# Fitting a minibinder to a DUF4296 protein

A surface that mixes charged and nonpolar side chains poses a chemical problem. A binder gains by covering the nonpolar groups, but any charge it buries loses its water and needs a new partner. This largely helical site, on a DUF4296 domain-containing protein from Phaeodactylibacter sp., offered just such a mixture.

Target sequence: MHKWFLGFFVLLFLTIAACKPRPARLPIEEKQLISVLIDVHVAEAAVQGLRGHTKDSIINLYYEQICQIHGLERATFESAMESLREDPVRLEKLYNEVMKEMERREAAQE

Starting binder, 69 residues: SLARRPLSLYMDLVQDLADLVRRGAEEGLDEEEMYEEFRDFFREALDEDEEFDEEEVREWFERHKRRLQ

Modelled complex:
């Protein structure tokens, strides 16, 4: 009978630990986030002609390269992207900054 | 369905929706007119072989329009 209680507490403990989200240990600084989003925008445009699992596989490779370039853990990148999908006010503000920065870079490269 | 789409789609849709909310306030568009314009933006942003679920699109529109107002 007491082994049932130990099994129940172990299962309960495991479910509690599994339910806690892993927060990004460091937030992505806004200037770096703008550069990341520019790279995401370019990568997503580059795969628009692809379909299905091929598109998914290639965009995933681009996300890995973006993380490597910016020194980000993949989990930090994924958490940031999901946070933006759920926060339209912040996403709209950042999108305007992304477009402004892309225009600035394009003008500087004439 | 919407949760799996590229972030660039969400960035475009949010900007379009924010513009619609501003224009709707200035021009007196009703919510159905605003939804129809948003739906057309959404449909144009999809690849030709992607499924369009109008109820999902309307739910996204309603949920996020309130957050932008």
């Amino acid at each position: 009978m007491h082994k049932w209680f130990l099994g129940f507490f172990v299962l309960l403990f495991l479910t509690i630990a599994a339910c806690k989200p892993r927060p990004a240990r460091l937030p992505i600084e806004e200037k770096q986030l703008i550069s990341v989003l520019i790279d995401v925008h370019v990568a997503e445009a580059a795969v628009q002609g692809l379909r299905g699992h091929t598109k998914d596989s290639i965009i995933n490779l681009y996300y890995e390269q973006i993380c490597q370039i910016h020194g980000l853990e993949r989990a930090t990148f994924e958490s940031a992207m999901e946070s933006l999908r759920e926060d339209p006010v912040r996403l709209e503000k950042l999108y305007n900054e992304v477009m402004k920065e892309m225009e600035r870079r394009e003008a500087a490269q004439e | 369905s919407l949760a799996r789409r590229p972030l660039s789609l969400y960035m475009d849709l949010v900007q379009d929706l924010a513009d619609l909310v501003r224009r709707g306030a200035e021009e007196g568009l009703d919510e159905e007119e605003m939804y129809e314009e948003f739906r057309d933006f959404f449909r144009e942003a999809l690849d030709e072989d992607e499924e369009f679920d109008e109820e999902e699109v309307r739910e996204w529109f309603e949920r996020h329009k309130r957050r932008l107002q």

All structures and outcomes here came from computation, and none was measured in an experiment. Each mutant was made from, and compared with, the best design so far, called the reference. Replacements were always in the binder, whose starting sequence had no reliably modelled binding pose.

## 1. Positions 7, 11 and 64

Alanine in place of Leu7, glutamine in place of Met11 and phenylalanine in place of His64 were expected to reduce affinity. The first two made helix 1 less hydrophobic, but neither design had a dependable pose to explain the result. The start remained the reference.

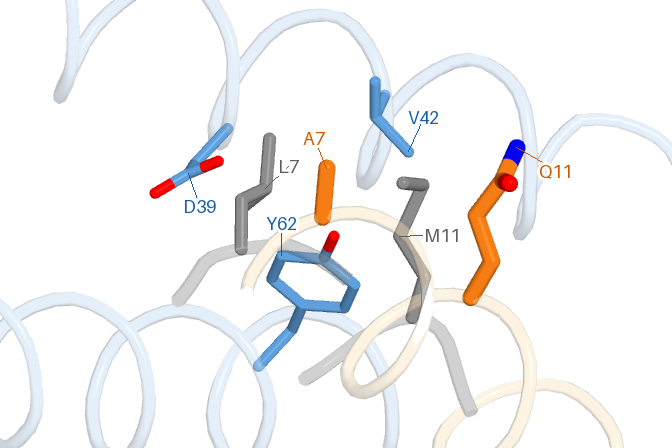
Leu7 to alanine and Met11 to glutamine near target Asp39, Val42 and Tyr62, with the old binder laid onto the new pose (old side chains gray, new orange, target residues blue). In every panel, a dashed line is a polar contact in that particular model; the discussion ignores those that don't recur across predictions.

## 2. Positions 10, 49 and 68

With lysine in place of Tyr10, tyrosine in place of Asp49 and glutamate in place of Leu68, the binder was predicted to bind worse. Helices 1 and 3 each traded a bulky neutral residue for a charge. The pose stayed uncertain, leaving no contacts to interpret, and the mutant was dropped.

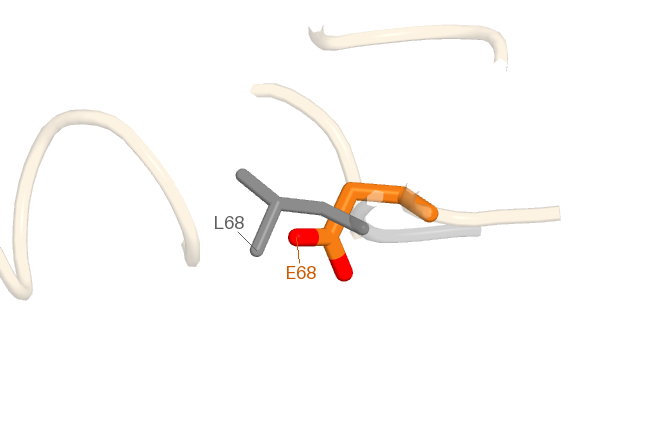
Leu68 to glutamate, with the old binder laid onto the new pose and no target residue close enough to draw.

## 3. Position 11

Tyrosine in place of Met11 was expected to enhance affinity. A credible pose emerged, in which this helix 1 residue packed against target Glu92 and Tyr95 and hydrogen-bonded to Asn96. Tyrosine probably suited the spot by combining a broad ring with a hydroxyl, which methionine lacks. This mutant became the reference.

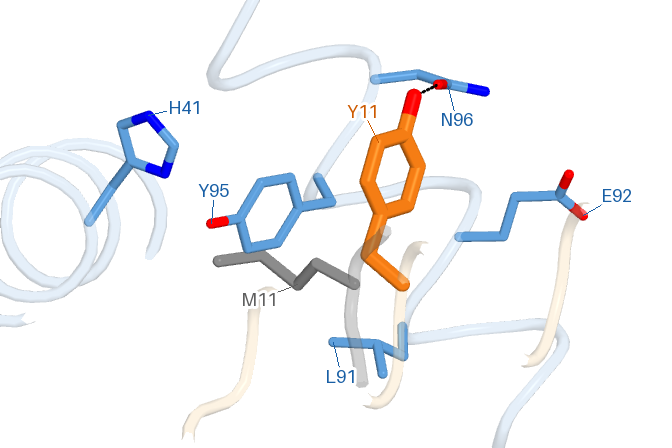
Met11 to tyrosine among target His41, Leu91, Glu92, Tyr95 and Asn96.

## 4. Positions 3, 4, 8 and 11

Tryptophan in place of Ala3, asparagine in place of Arg4, valine in place of Ser8 and phenylalanine in place of Tyr11 sharply lowered predicted affinity. No reliable pose survived. Ser8 had hydrogen-bonded to target Glu44 through both backbone and side chain. Removing its hydroxyl and that of Tyr11 may have cost two polar anchors, so the reference stood.

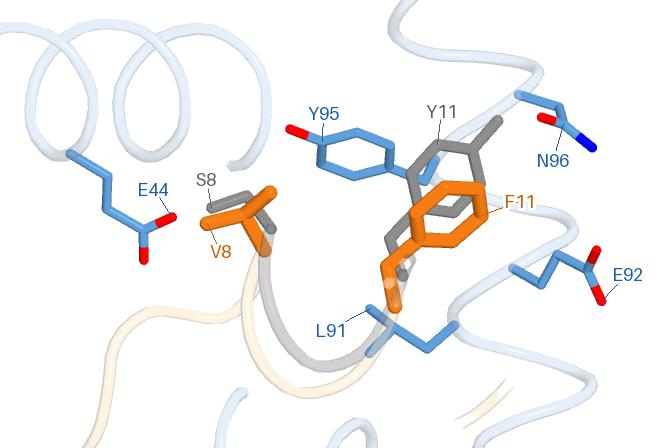
Tyr11 to phenylalanine and Ser8 to valine beside target Glu44, Glu92, Tyr95 and Asn96.

## 5. Positions 8, 11 and 47

Asparagine in place of Ser8, phenylalanine in place of Tyr11 and threonine in place of Asp47 were expected to hurt. The pose again became uncertain. Asparagine can donate hydrogen bonds, but reaches differently from serine, and phenylalanine had no hydroxyl for target Asn96. Either could have mattered, and the mutant was set aside.

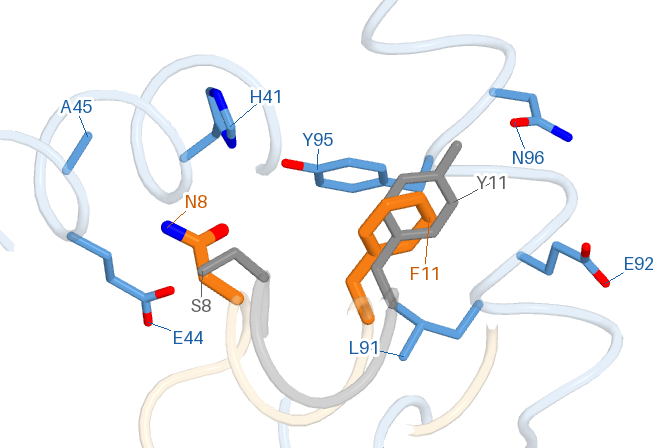
Ser8 to asparagine and Tyr11 to phenylalanine near target Glu44, Ala45, Tyr95 and Asn96.

## 6. Position 2

Methionine in place of Leu2 left predicted affinity about the same. In the N-terminal loop, leucine had only grazed target Arg85 and methionine made no lasting contact, so little seemed at stake. The reference was unchanged.

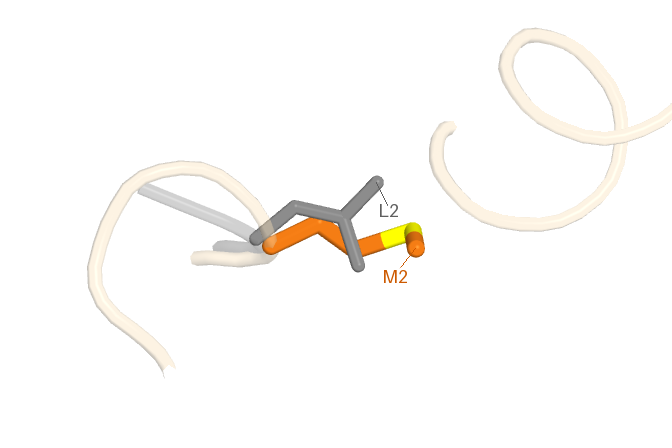
Leu2 to methionine, with no target residue close enough to draw.

## 7. Positions 2, 14 and 48

Predicted affinity rose with methionine in place of Leu2, isoleucine in place of Val14 and tyrosine in place of Glu48. On helix 1, valine had packed against target Pro88 and Glu92. Isoleucine, one carbon larger, also reached Val89, while binder Gln15 settled against target Glu92. Fuller packing was a plausible cause, though it was not tested alone, and Met2 and Tyr48 made no persistent contact. All three replacements entered the reference.

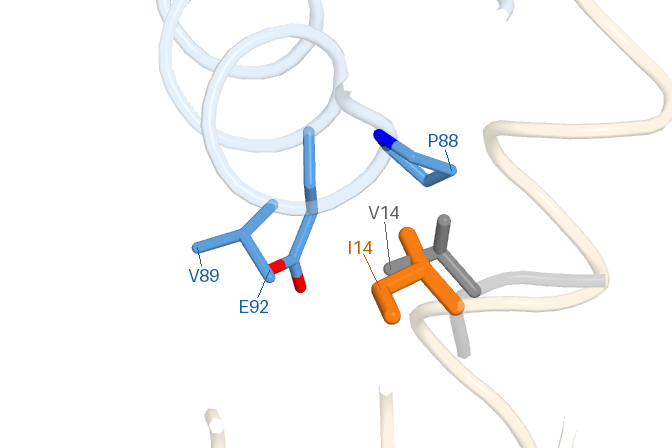
Val14 to isoleucine against target Pro88, Val89 and Glu92.

## 8. Positions 6, 14 and 67

Histidine in place of Pro6, asparagine in place of Ile14 and tyrosine in place of Arg67 made binding far less likely, by the model. Pro6 had rested on target Glu44, and Arg67 in helix 3 had formed a salt bridge with target Asp87 and packed against Val89. Losing that charge while putting an amide on a nonpolar patch could explain why no clear pose remained. The mutant was discarded.

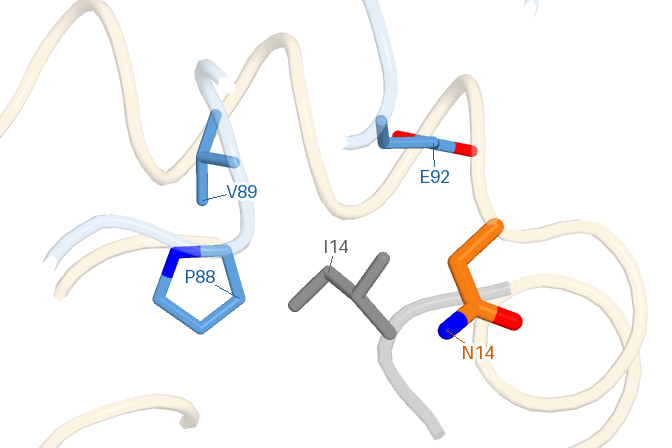
Ile14 to asparagine beside target Pro88, Val89 and Glu92, with the mutant laid onto the earlier pose.

## 9. Positions 11, 14, 15 and 19

A mutant with phenylalanine in place of Tyr11, leucine in place of Ile14, arginine in place of Gln15 and glutamate in place of Asp19 was predicted to bind much worse. It had no dependable pose. Three of these helix 1 positions had packed around target Glu92, so even conservative replacements may have spoiled a shared fit. None was kept.

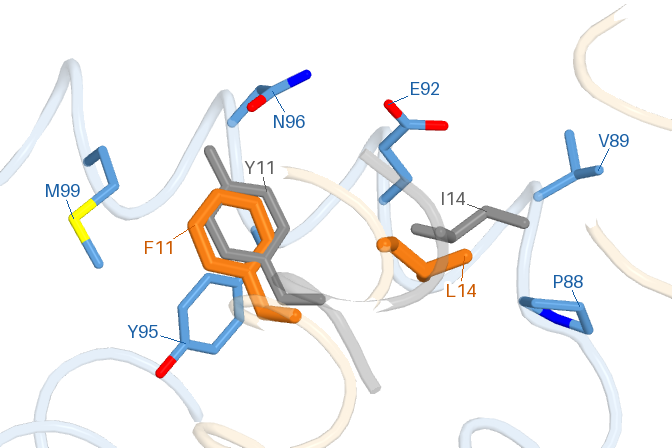
Tyr11 to phenylalanine and Ile14 to leucine facing target Pro88, Val89, Glu92, Tyr95 and Asn96.

## 10. Positions 5, 6 and 15

Histidine in place of Arg5, glycine in place of Pro6 and tyrosine in place of Gln15 were expected to reduce affinity greatly. Position 5 lost its backbone hydrogen bond to target Arg85, Gly6 only brushed target Glu44 and Tyr63, and Tyr15 left target Glu92. Despite some new packing elsewhere, binder Ile14, Asp47 and Trp60 also lost contacts. Flexible glycine may have loosened a loop that proline had braced. The reference held.

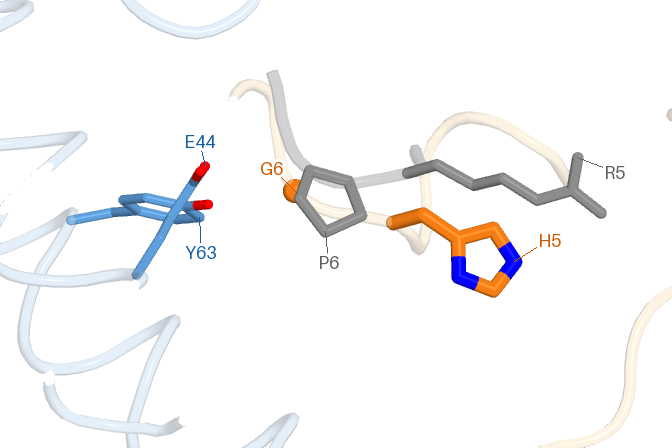
Pro6 to glycine and Arg5 to histidine, with target Glu44 and Tyr63.

## 11. Positions 4, 14, 47 and 64

Predicted affinity fell steeply with glutamate in place of Arg4, tryptophan in place of both Ile14 and Asp47, and lysine in place of His64. Position 4 swapped one like-charge neighbour, target Arg85, for another, Asp56. Trp14 hydrogen-bonded to target Glu92 but missed Val89, and Lys64 gave up histidine's packing on target Pro88. Salt bridges from binder Asp47 to target Arg51 and from binder Arg67 to target Asp87 vanished. A new one from binder Arg5 to target Glu82 apparently could not compensate, and the mutant was dropped.

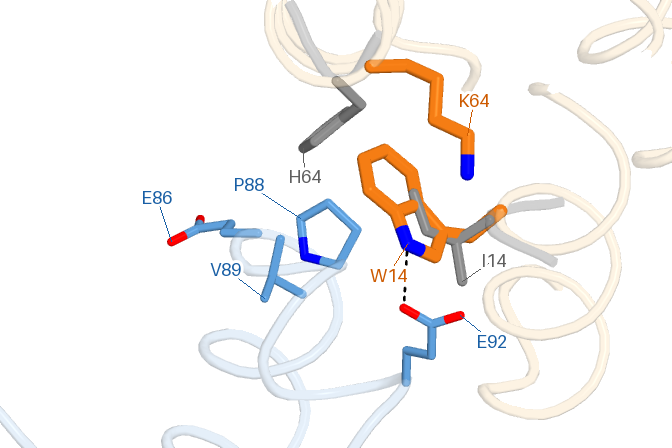
Ile14 to tryptophan and His64 to lysine around target Glu86, Pro88, Val89 and Glu92.

## 12. Positions 6, 7 and 60

Arginine in place of Pro6, aspartate in place of Leu7 and tyrosine in place of Trp60 were expected to hurt badly. Leu7 had packed against target Arg85 and Leu91 while its backbone bonded to Glu44, and Trp60 had covered target Pro88. A carboxylate in leucine's nonpolar seat, near a glutamate, may have helped undo the pose, which became unreliable. The reference stayed.

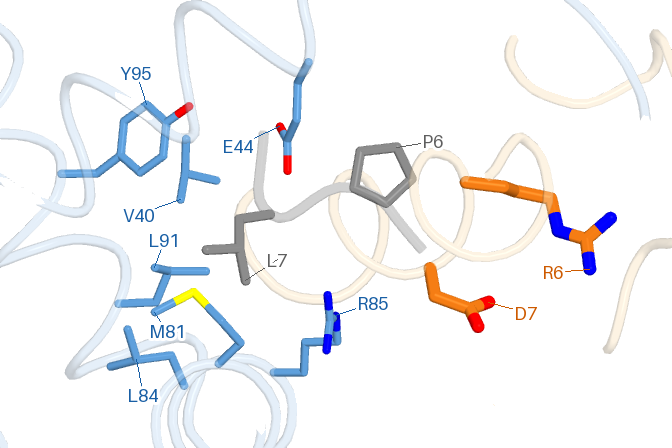
Leu7 to aspartate and Pro6 to arginine near target Glu44, Met81, Arg85 and Leu91, with the mutant laid onto the earlier pose.

## 13. Positions 4, 5, 11 and 67

With aspartate in place of Arg4, glutamate in place of Arg5, isoleucine in place of Tyr11 and glycine in place of Arg67, the binder was predicted to bind far worse. No credible pose remained. The side chains that had bonded to target Asn96 and Asp87 were gone, and the added negative charge may have ill suited a site rich in carboxylates. Nothing was carried forward.

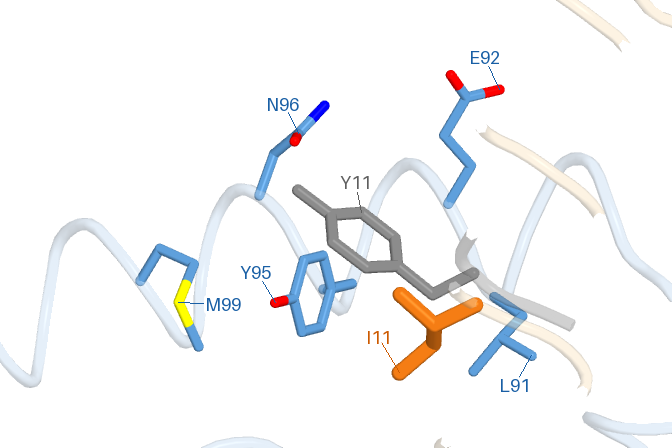
Tyr11 to isoleucine near target Leu91, Glu92, Tyr95, Asn96 and Met99.

## 14. Positions 3, 5 and 68

Leucine in place of Ala3, methionine in place of Arg5 and valine in place of Leu68 caused a large fall in predicted affinity. Met5 kept the backbone hydrogen bond to target Arg85 and Leu3 added another, while Val68 lost a glancing contact with target Val89. Elsewhere, binder Ile14, Trp60 and Arg67 parted from target Val89, Pro88 and Asp87, respectively. Those indirect losses probably outweighed the new bond, and the mutant was not retained.

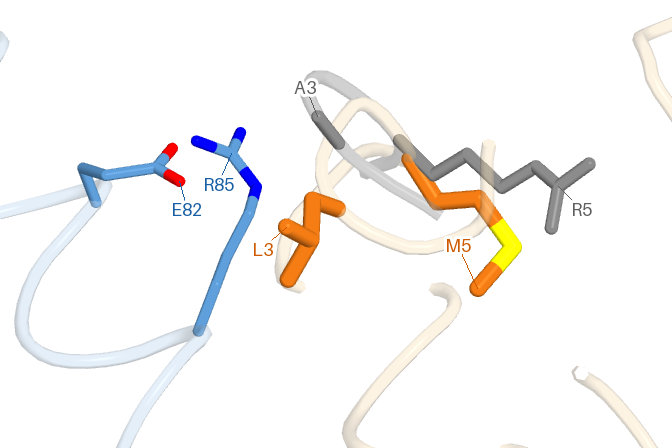
Ala3 to leucine and Arg5 to methionine beside target Glu82 and Arg85.

## 15. Positions 5, 11 and 15

Aspartate in place of Arg5, arginine in place of Tyr11 and asparagine in place of Gln15 left the binder much less likely to bind, by the model. Arginine might have paired with target Glu92, yet no dependable pose formed. Losing the ring against target Tyr95 and shortening Gln15 were both possible causes. The reference was kept.

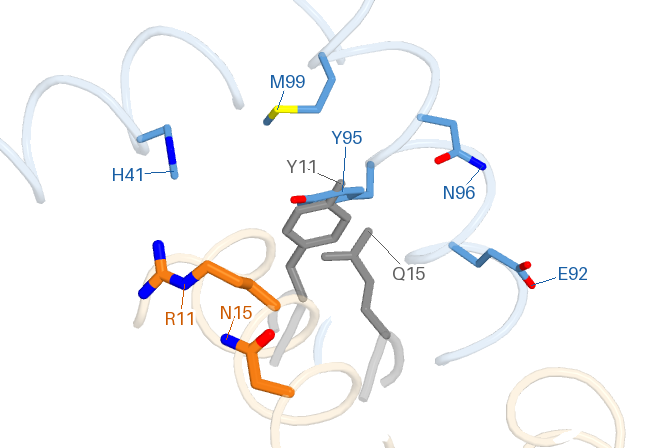
Tyr11 to arginine and Gln15 to asparagine near target Glu92, Tyr95, Asn96 and Met99.

## 16. Positions 3, 12, 16 and 36

Serine in place of Ala3, valine in place of Asp12, tyrosine in place of Asp16 and arginine in place of Glu36 were expected to help. None consistently touched the target before or after, so contacts did not explain the gain. Removing three acidic residues may have eased repulsion from the site's carboxylates. This mutant became the reference.

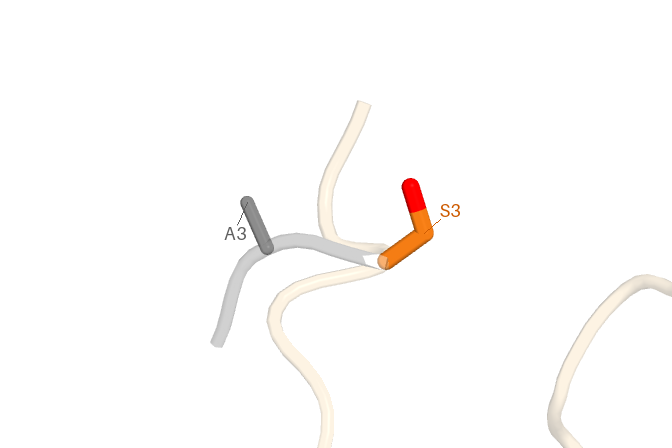
Ala3 to serine, with the old binder laid onto the new pose and no target residue close enough to draw.

## 17. Position 48

Leucine in place of Tyr48 was predicted to bind worse. In the current reference, this loop tyrosine packed against target Arg51, whereas leucine found no steady partner. Binder Leu7 gained packing on target Met81, but binder Ile14 lost target Val89. A flat ring probably suited arginine better than a branched aliphatic group did, and tyrosine stayed.

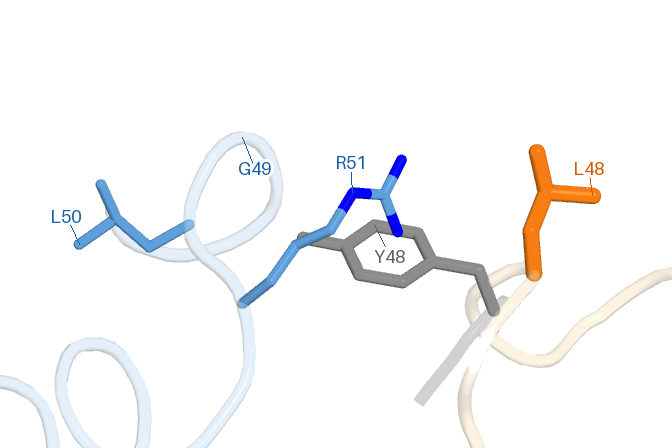
Tyr48 to leucine beside target Gly49, Leu50 and Arg51.

## 18. Positions 24, 42 and 50

Alanine in place of both Gly24 and Glu50, with tryptophan in place of Phe42, was expected to enhance affinity. These positions in helix 1, a loop and helix 2 made no lasting target contact in either design, leaving the gain unexplained by the interface. Alanine at 24 may have steadied its helix, and another negative charge was gone. All three joined the reference.

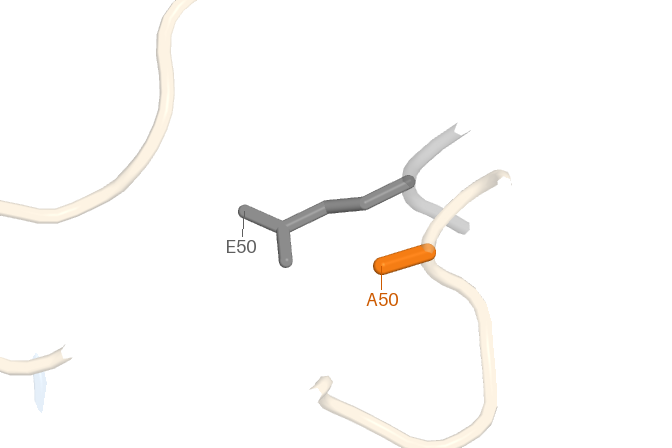
Glu50 to alanine, with no target residue close enough to draw.

## 19. Positions 8, 10 and 67

Predicted affinity fell with arginine in place of Ser8 and histidine in place of both Tyr10 and Arg67. Arg8 kept only the backbone hydrogen bond to target Glu44, and His67 lost both the salt bridge to target Asp87 and the packing on Val89. His10 still lay against target Arg85 and added Leu91, apparently too little to compensate. The reference stood.

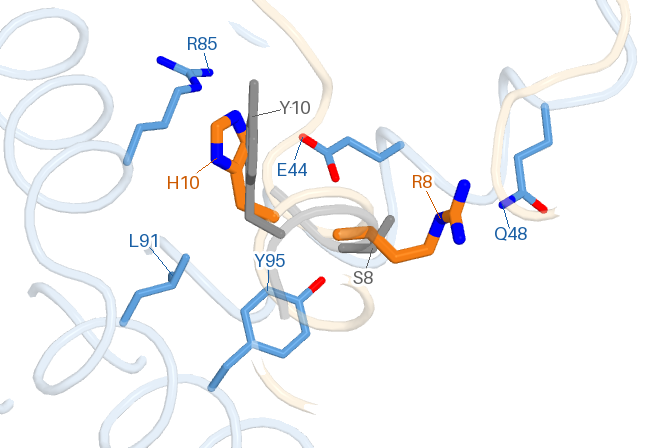
Ser8 to arginine and Tyr10 to histidine among target Glu44, Gln48, Arg85, Leu91 and Tyr95.

## What this target wants from a binder

Mutant 18 was the best overall, with a confidently modelled interface and far better predicted binding than the start. It combined the replacements of mutants 3, 7, 16 and 18.

Final sequence: SMSRRPLSLYYVLIQYLADLVRRAAEEGLDEEEMYREFRDFWREALDYDAEFDEEEVREWFERHKRRLQ

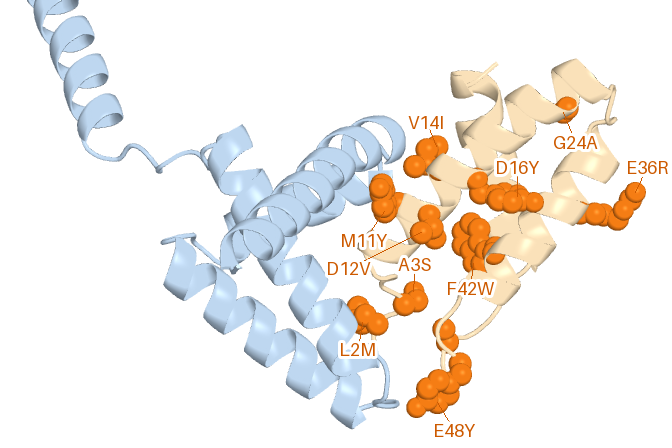
The whole final complex, with the target pale blue, the binder pale orange and side chains that differ from the start as orange spheres.

The predictions favored two tyrosines, each supported by a single-replacement comparison. Binder Tyr11 packed against target Glu92, Tyr95 and Met99 and hydrogen-bonded to Asn96. Binder Tyr48 lay against target Gly49 and Arg51 and bonded to the Gly49 backbone, flanked by binder Asp47 and Asp49, which both paired with target Lys55.

The other preferences rested on contacts and combined replacements, so they were less certain. Around target Glu44, Arg85 and Leu91, the models favored a rigid proline at binder position 6, a nonpolar leucine at 7, a small hydroxyl at 8 and a ring at 10. Binder Arg5 bonded to target Arg85 through its backbone, and binder Arg4 paired with target Glu78. Along target Asp87 to Glu92, they favored a medium branched side chain at binder position 14, glutamine at 15, rings at 60 and 64, and arginine at 67.

Away from the interface, fewer acidic residues accompanied better predicted binding. The predictions argued against removing Tyr11 or its hydroxyl, placing a charge at 7 or an amide at 14, disturbing the loop at positions 4 to 6, and giving up the Arg67 salt bridge.